# Editing a nanobody against a GIY-YIG domain protein

A tryptophan, its broad ring flanked by prolines and leucines, is the landmark of this site on a GIY-YIG domain-containing protein from Hyphomicrobiales. The binder was a nanobody of 125 residues. All structures and effects on binding described here came from computational prediction, and none was measured.

Target sequence: MSNLPFRPYTSVSPPTILWHGQSGVRYPFELWPIGTVFRDHPGVYIFCKPAANGNWDAVYIGETKSFQSRLTDGLAQHHQWVSIVHCGASHLCVMHVPGGLTLRERIETDLRRHIKTPCNLQ

Starting nanobody: QVQLVETGGGLVQTGGSLRLSCKASGRVSDIQVMGWFRQAPGKERDFVAKILIQLGMITYADSVKGRFTISRDNASNMVYLLMNNLKPEDTAVYYCAASTVIYQDQNTAEDYDYWGQGTQVTVSS

This is the structural model for those sequences.
């Protein structure tokens, strides 16, 4: 059970952005600014930025067993952090994925096969 | 459901101006994106402008940048398109469109679920 702080009541919740995988599945992600305090949940994440044409450009696509560890507590120690900042990422998309590493890796791969990250070559 | 109704179309001379309005009703709190498309005879619906409701981010098609302005009135659920310096190639039926979801790539008509009936804009020489 997570000790994450209760999300304060507001009239605003984060927007949902759908990202396409190579399989044709559309995955629903919550869109948050970089620096958001995340709960201790596993899932898939996308560092992204708005593009001049109004689309969203992905900078880095990853998975983690803990959003809190990877994207909150360990953000500056992320192995791609220097590149992510250099490429101008301003937002994080997160999608909670319970059910283990195999499922998270399948989703991550499906997304990476469709979505290119030209600034941050992987 | 969301309903969209456009007004403000008409006939105008080259160099003139028009303001289009789009009134949203129904489940308006579900709307995440609103935008304008246009369709000339024999052509597909082309993107004109959009606004992301929560973020306030605005995008224009290259062909209208600097001439068209999209804006929004939160209190009335109205979205506007102010069209200045109109040209004959701007002649089209203009449609208001809305989506309850943000897609990472959202500049084509297929990305929008709700549409108005359209309003004719005719720009004469």
């Amino acid at each position: 059970m997570s000790n994450l702080p209760f999300r304060p009541y507001t009239s605003v919740s984060p927007p949902t952005i759908l990202w396409h995988g190579q399989s044709g599945v559309r995955y629903p992600f919550e869109l948050w600014p970089i620096g958001t305090v995340f709960r201790d949940h596993p899932g898939v994440y996308i560092f992204c930025k708005p593009a001049a044409n109004g689309n969203w450009d992905a900078v880095y696509i990853g998975e983690t067993k803990s959003f809190q560890s990877r994207l909150t507590d360990g953000l500056a120690q992320h192995h791609q952090w220097v590149s992510i900042v250099h490429c101008g990422a301003s937002h994080l998309c997160v999608m909670h994925v319970p059910g283990g590493l195999t499922l998270r890796e399948r989703i991550e791969t499906d997304l990476r096969r469709h979505i290119k990250t030209p600034c941050n070559l992987q | 459901q969301v309903q969209l109704v456009e007004t403000g179309g008409g006939l105008v001379q080259t160099g003139g101006s028009l303001r289009l309005s789009c009134k949203a009703s129904g489940r308006v709190s579900d709307i995440q994106v609103m935008g304008w498309f246009r369709q000339a005879p024999g052509k597909e619906r082309d993107f004109v402008a959009k606004i992301l409701i929560q973020l306030g981010m605005i995008t224009y098609a290259d062909s209208v940048k600097g001439r068209f302005t999209i804006s929004r009135d939160n209190a009335s659920n109205m979205v506007y398109l102010l069209m200045n310096n109109l040209k004959p190639e701007d002649t089209a039926v203009y449609y208001c469109a809305a989506s309850t979801v943000i897609y990472q790539d959202q500049n084509t008509a297929e990305d929008y679920d709700y549409w108005g009936q359209g309003t004719q804009v005719t720009v004469s020489s």

Numbering runs sequentially along each chain and follows no antibody scheme. In the starting model, the nanobody's CDR2 loop lay against that tryptophan, target W56, while CDR3 made backbone hydrogen bonds with target L18 and W56. Each trial edited the parent sequence, meaning the best design up to that point, and was compared with it.

## Trial 1

Four binder edits came together: L to W at position 55, T to N at 59, Y to W at 103 and Q to V at 104. In CDR2, L55 had touched target W56, and T59 target N53 and G54. In CDR3, Y103 had met target L18 and R26, and Q104 target L18, W19 and W56.

The variant underperformed in silico and could not be placed reliably on the target. The tryptophans may have crowded the interface, but no single edit could be blamed.

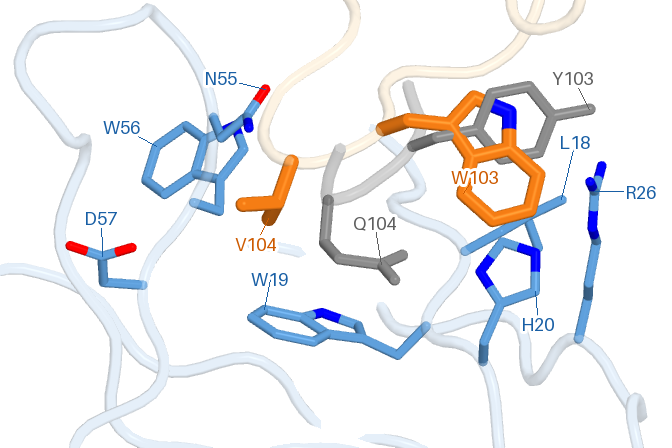
Q to V at 104 and Y to W at 103, overlaid on the parent pose near target L18, W19, R26 and W56, with old side chains gray, new ones orange and target residues blue. Only one of the repeated predictions is pictured each time, with dashes for its possible hydrogen bonds; only those that persist from model to model count as bonds in the text.

## Trial 2

The edit was Y to F at position 103. The tyrosine had rested against target L18 and R26 and hydrogen-bonded to the arginine.

Phenylalanine underperformed in silico, leaving the binding mode uncertain. Removing the hydroxyl may have left a wholly nonpolar ring poorly suited to a spot beside a charged group.

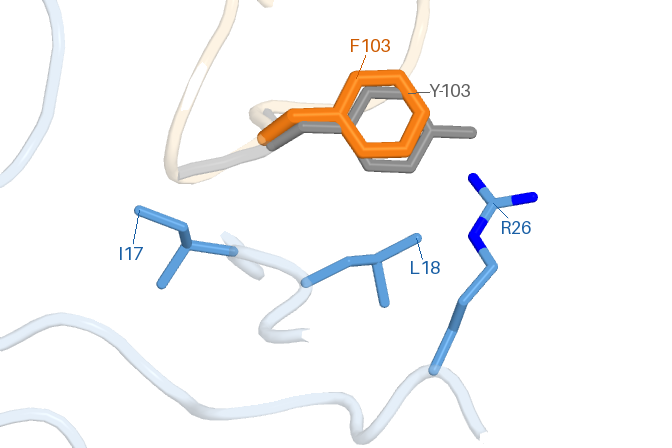
Y to F at 103, with target I17, L18 and R26.

## Trial 3

The same tyrosine, lying against target L18 and bonded to target R26, was changed again: Y to K at position 103.

This edit outperformed the parent sequence in silico by a wide margin and was carried forward. The lysine sat near target R26, a pairing of like charges that does not explain the gain. Elsewhere, binder Q32 reached target P15, and binder Q104 hydrogen-bonded to the backbone of target H20. A flexible, water-compatible chain may have let the loops settle better than a ring did.

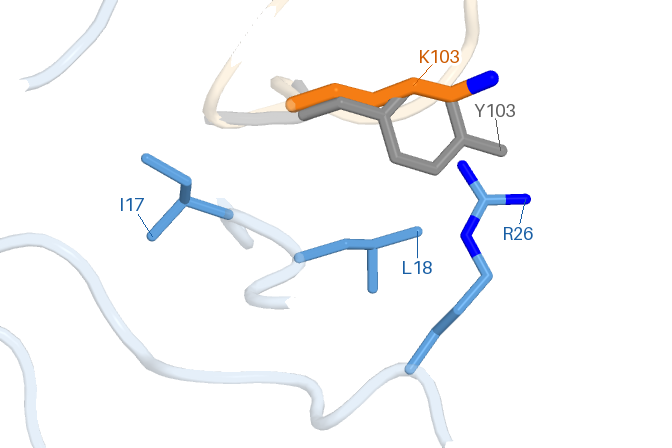
Y to K at 103, with target I17, L18 and R26.

## Trial 4

The edit was Q to E at position 104. The glutamine had paired backbone to backbone with target L18 and W56, touched target W19 and hydrogen-bonded to the backbone of target H20.

In silico, glutamate underperformed badly, with no dependable placement. It has nearly the shape of glutamine, but is charged and cannot donate a side-chain hydrogen bond, which probably mattered so close to the target's backbone.

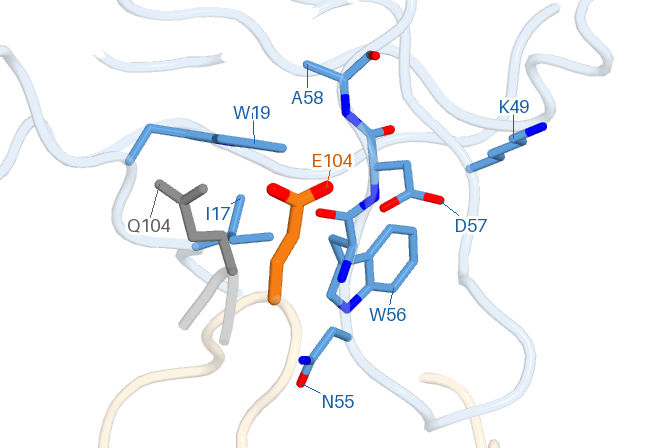
Q to E at 104, overlaid on the parent pose near target W19, N55, W56 and D57.

## Trial 5

The edits were L to N at position 52, L to M at 55, T to N at 59 and V to A at 101. L52 had touched target W56, and L55 target P15, L31 and W56. T59 had lain against target N53 and G54, and V101 against target L18.

The combination greatly underperformed in silico, and the nanobody adopted another pose. Binder N52 and A101 had no consistent partners, M55 met target P15 and P33, and N59 only grazed target S11, V12 and S13. Thinning the hydrophobic cover over target W56 and L18 plausibly loosened the original arrangement.

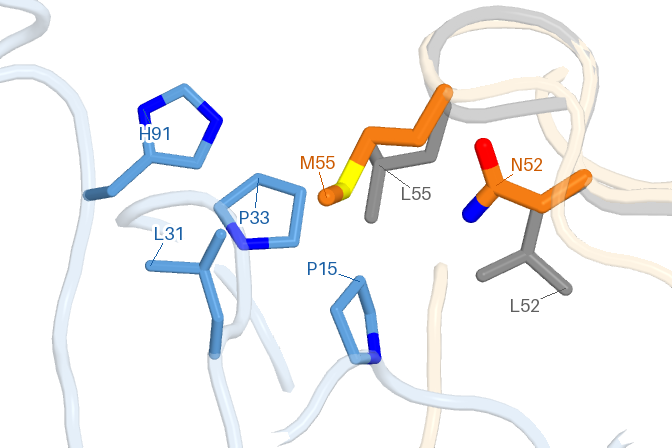
L to M at 55 and L to N at 52, with the parent overlaid on the variant's pose near target P15, L31, P33 and H91.

## Trial 6

In CDR1, the edit was Q to I at position 32, where the glutamine had touched target P15.

Isoleucine underperformed heavily in silico, and no trustworthy pose emerged. Although a nonpolar residue might seem to suit a proline, a side chain that branches near the backbone may have lacked the reach or flexibility of glutamine.

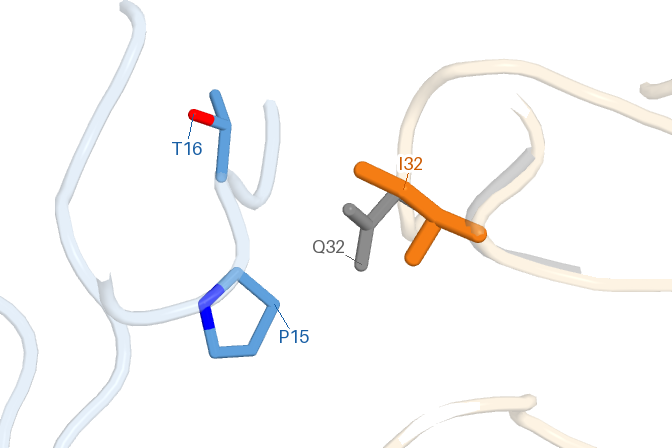
Q to I at 32, overlaid on the parent pose near target P15 and T16.

## Trial 7

This trial combined L to D at position 52, V to F at 101, I to V at 102 and N to G at 107. L52 had touched target W56, and V101 target L18. I102 had met target P15 and I17 while pairing with the backbone of T16 and L18, and N107 had hydrogen-bonded to the backbone of target N53.

The set underperformed by a large margin in silico, without a credible pose. A charge beside target W56 was one possible cause, though the edits were not separated.

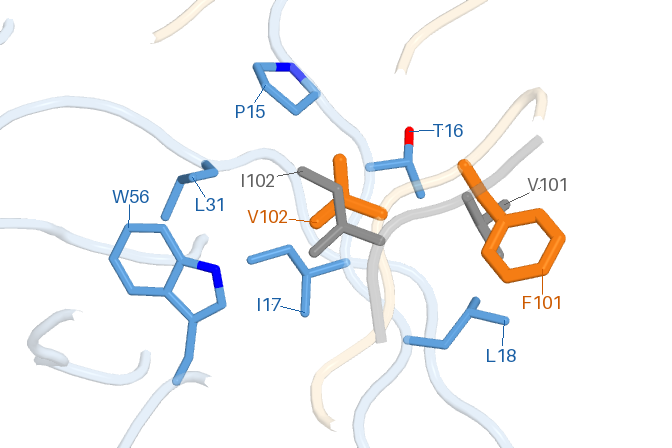
I to V at 102 and V to F at 101, with target P15, T16, I17 and L18.

## Trial 8

The edit was T to K at position 59. The threonine had sat against target N53 and G54.

Lysine strongly underperformed in silico, and the model found no convincing placement. Glycine lets a partner approach the backbone closely, so a compact side chain may have fitted here where a long, charged one could not.

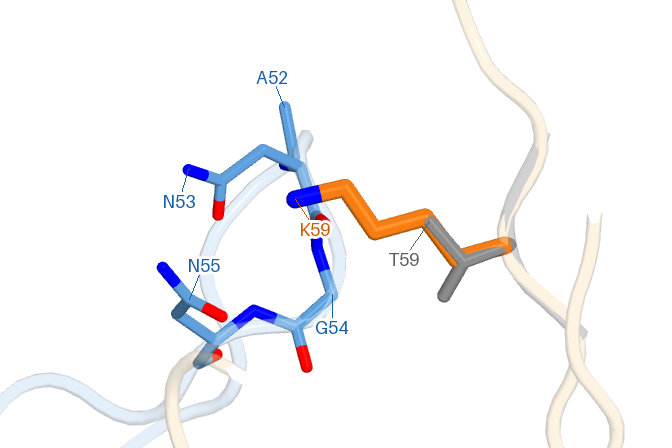
T to K at 59, overlaid on the parent pose near target N53, G54 and N55.

## Trial 9

The edit was L to R at position 52, whose leucine had leaned on target W56.

The variant severely underperformed in silico, with its pose unresolved. Arginine can stack on tryptophan, but this spot appeared to prefer a compact nonpolar group. That reading also fitted the earlier asparagine and aspartate variants, although those carried other edits.

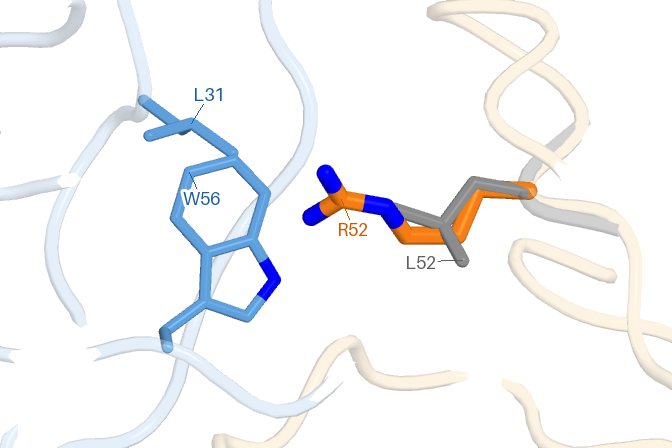
L to R at 52, overlaid on the parent pose near target L31 and W56.

## Trial 10

In CDR3, the edit was D to N at position 105. The aspartate had touched and hydrogen-bonded to target N55.

Asparagine outperformed the parent sequence in silico and was kept. It made the same contacts, while binder Q104 lost its bond to the backbone of target H20, so the contacts did not account for the improvement. A neutral amide may simply have been less costly to shield from water than a carboxylate.

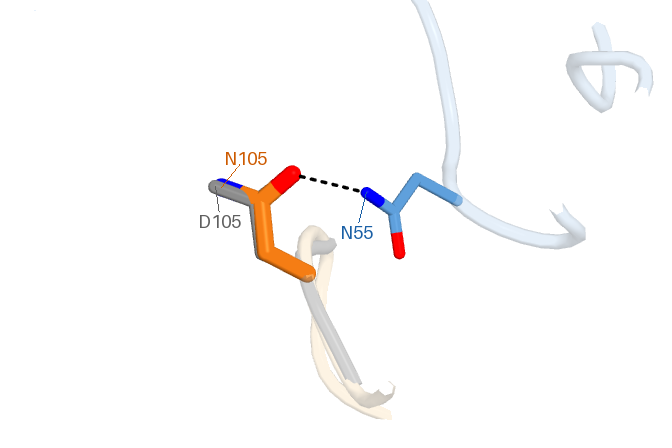
D to N at 105, with target N55.

## Trial 11

The edits were S to W at position 29 and M to V at 34, both in CDR1, M to Y at 57 in CDR2, and D to A at 111 in CDR3. Only M57 had made consistent contact, with target P50 and W56.

Together they outperformed in silico, and all four entered the parent sequence. The pose shifted. Binder W29 lay against target P5, R7 and P8, and its backbone hydrogen-bonded to R7, while binder A24, V28 and I31 gathered around target F6. Y57 kept the methionine's partners and added target H91, whereas V34 and A111 had no regular partners.

Some contacts disappeared, including binder T59 with target N53, I102 with target P15, and the backbone pairing of Q104 with target L18. Engaging the target's N-terminal loop probably outweighed those losses, since aromatic rings sit well against prolines, but no edit was tested alone.

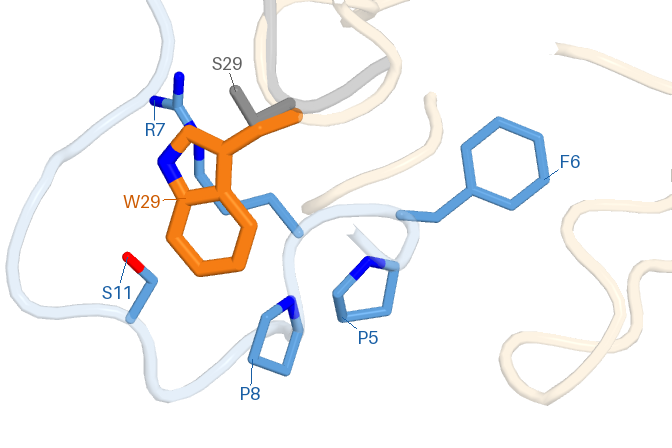
S to W at 29, with the parent overlaid on the variant's pose near target P5, F6, R7 and P8.

## Trial 12

The edits were Q to G at position 32, L to F at 55, Y to H at 57 and N to L at 107. Q32 had touched target P15, L55 target P15 and W56, and Y57 target P50, W56 and H91. N107 had bonded to the backbone of target N53.

In silico, this variant greatly underperformed. Binder F55 spread across target Y9, P15, L31, W32, P33 and H91 but left W56, and binder H57 retained only target P50. G32 lost its contact, and L107 merely brushed target N53. The wider reach of F55 apparently could not make up for these losses, notably at target W56.

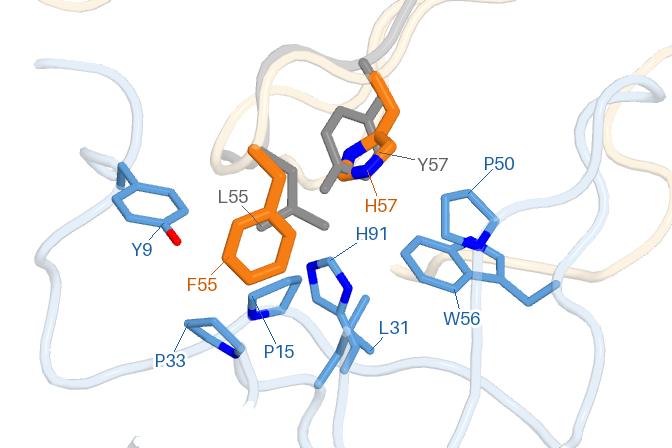
L to F at 55 and Y to H at 57, with target Y9, P15, P50, W56 and H91.

## Trial 13

The edit was N to Y at position 107, where asparagine had hydrogen-bonded to the backbone of target N53.

Tyrosine roughly matched the parent sequence in silico and was not adopted. It preserved that bond, while binder Q104 traded contacts with target W19 and N55 for W56, and I102 regained target P15. The position seemed tolerant of size when the hydrogen bond survived.

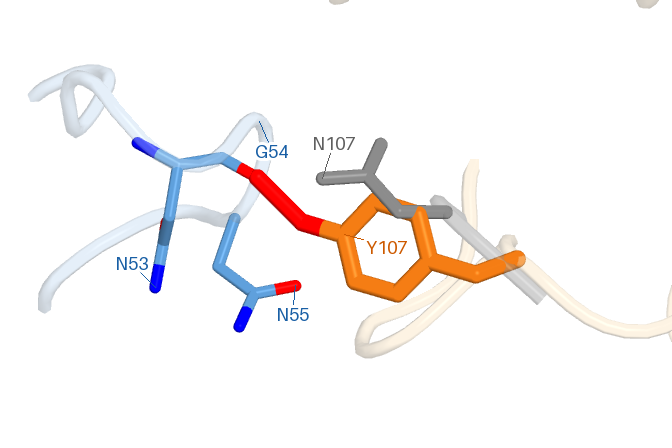
N to Y at 107, with target N53, G54 and N55.

## Trial 14

Four edits were made: L to S at position 55, T to E at 59, I to V at 102 and Q to D at 104. L55 had touched target P15 and W56, and T59 target G54. I102 had met target T16, I17 and L18, and Q104 target L18, W19 and N55.

The design underperformed sharply in silico and had no reliable pose. It both reduced nonpolar surface and put charges at positions 59 and 104, where single charged edits had already fared poorly, so several causes were plausible.

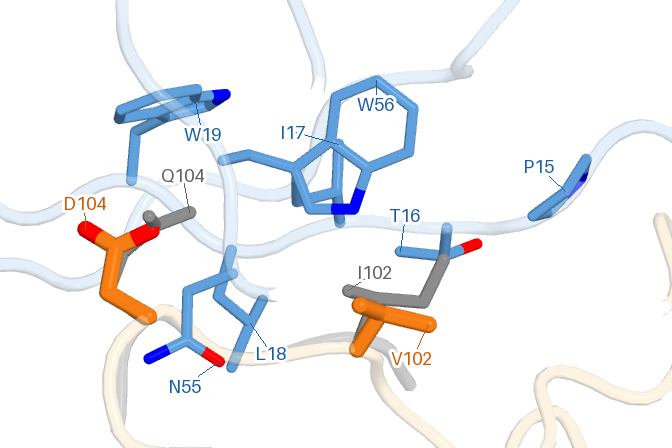
I to V at 102 and Q to D at 104, overlaid on the parent pose near target I17, L18, W19 and N55.

## Trial 15

The edit was Y to F at position 57. The tyrosine had nestled against target P50, W56 and H91.

The two sequences performed about equally in silico, and tyrosine stayed. Phenylalanine kept the same partners, and binder L55 gained target L31. The ring probably did the work here, with little help from the hydroxyl.

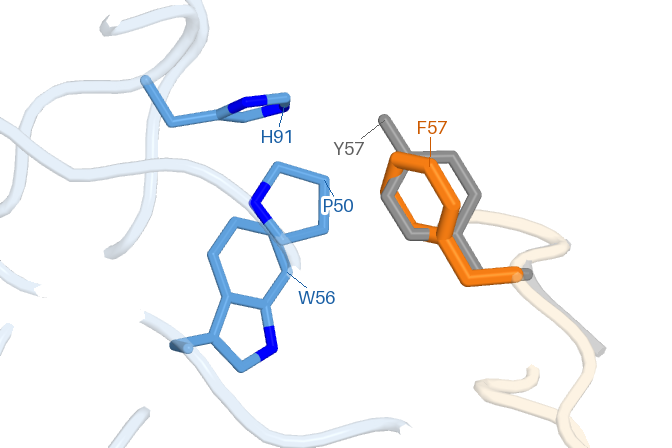
Y to F at 57, with target P50, W56 and H91.

## Trial 16

The edit was V to N at position 101, whose valine had touched target T16 and L18.

Asparagine underperformed in silico. It reached the same residues, while binder V34 gained target F6 and Q104 lost its backbone bond to target N55. A polar amide was probably a poorer match than valine for the target's leucine.

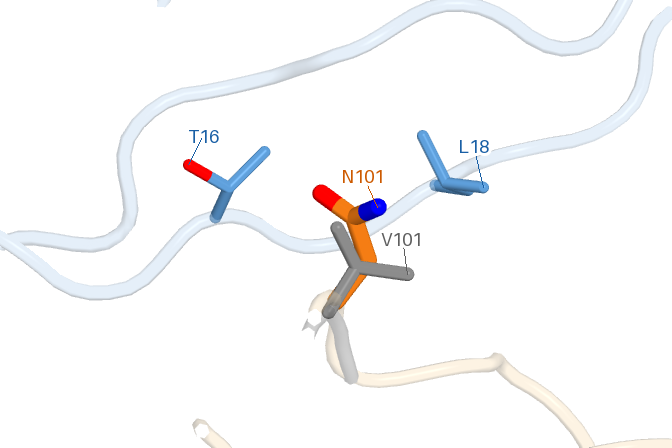
V to N at 101, with target T16 and L18.

## Trial 17

The edit was Q to F at position 104. The glutamine had touched target W19 and hydrogen-bonded to the backbone of target L18, while its own backbone bonded to target N55.

Phenylalanine underperformed by a wide margin in silico. It nevertheless touched target W19 and H20 and restored backbone pairing with target L18 and W56, so the contacts alone did not explain the drop. Like glutamate, valine and aspartate, it lacked glutamine's side-chain hydrogen-bond donor, which may have been the common problem.

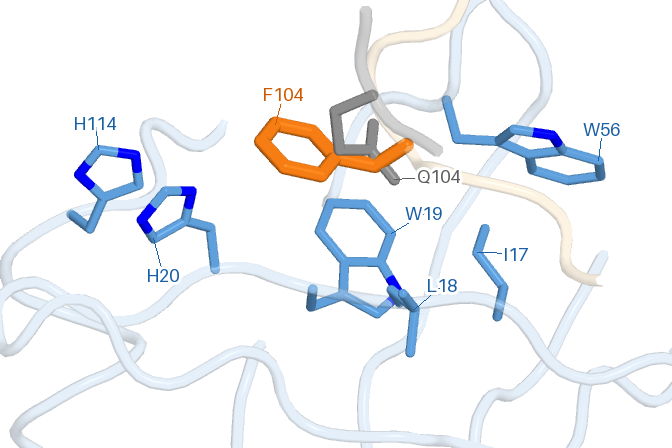
Q to F at 104, with target L18, W19, H20 and W56.

## What this target wants from a binder

The best design came from trial 11 and far outperformed the starting nanobody in silico, with a confidently predicted interface. It carried W29, V34, Y57, K103, N105 and A111.

Final sequence: QVQLVETGGGLVQTGGSLRLSCKASGRVWDIQVVGWFRQAPGKERDFVAKILIQLGYITYADSVKGRFTISRDNASNMVYLLMNNLKPEDTAVYYCAASTVIKQNQNTAEAYDYWGQGTQVTVSS

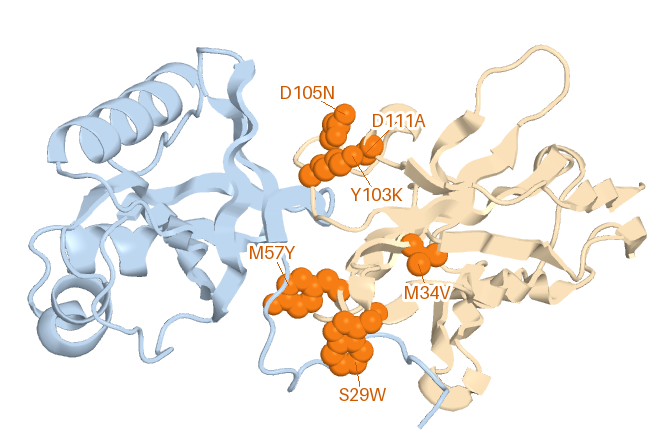
The final complex, with the target pale blue, the binder pale orange and side chains that differ from the start as orange spheres.

The predictions favored nonpolar cover for target W56 and nearby P15 and P50, supplied by binder L52, L55 and a tyrosine or phenylalanine at position 57. Beside these, they favored flexible glutamine at binder position 32 and compact threonine at 59.

Along target T16 to W19, they favored a CDR3 with nonpolar V101, backbone pairing through I102, lysine at 103 and glutamine at 104. Neutral asparagine was preferred to aspartate at 105, although it had no consistent contact in the final model. At 107, asparagine and tyrosine served equally, each bonding to the backbone of target N53.

The best model also held the target's N-terminal loop. Binder W29 lay along target P5, R7 and P8, binder A24, V28, I31, I53 and V79 surrounded target F6, and framework N77 bonded to the backbone of target L4 and F6.

The predictions argued against the charges tried at binder positions 52, 59 and 104, isoleucine at 32, a polar residue at 101, and phenylalanine at 103 or 104. Extra contacts did not reliably improve predicted binding when they came at the expense of the cover on target W56 or the glutamine at binder position 104.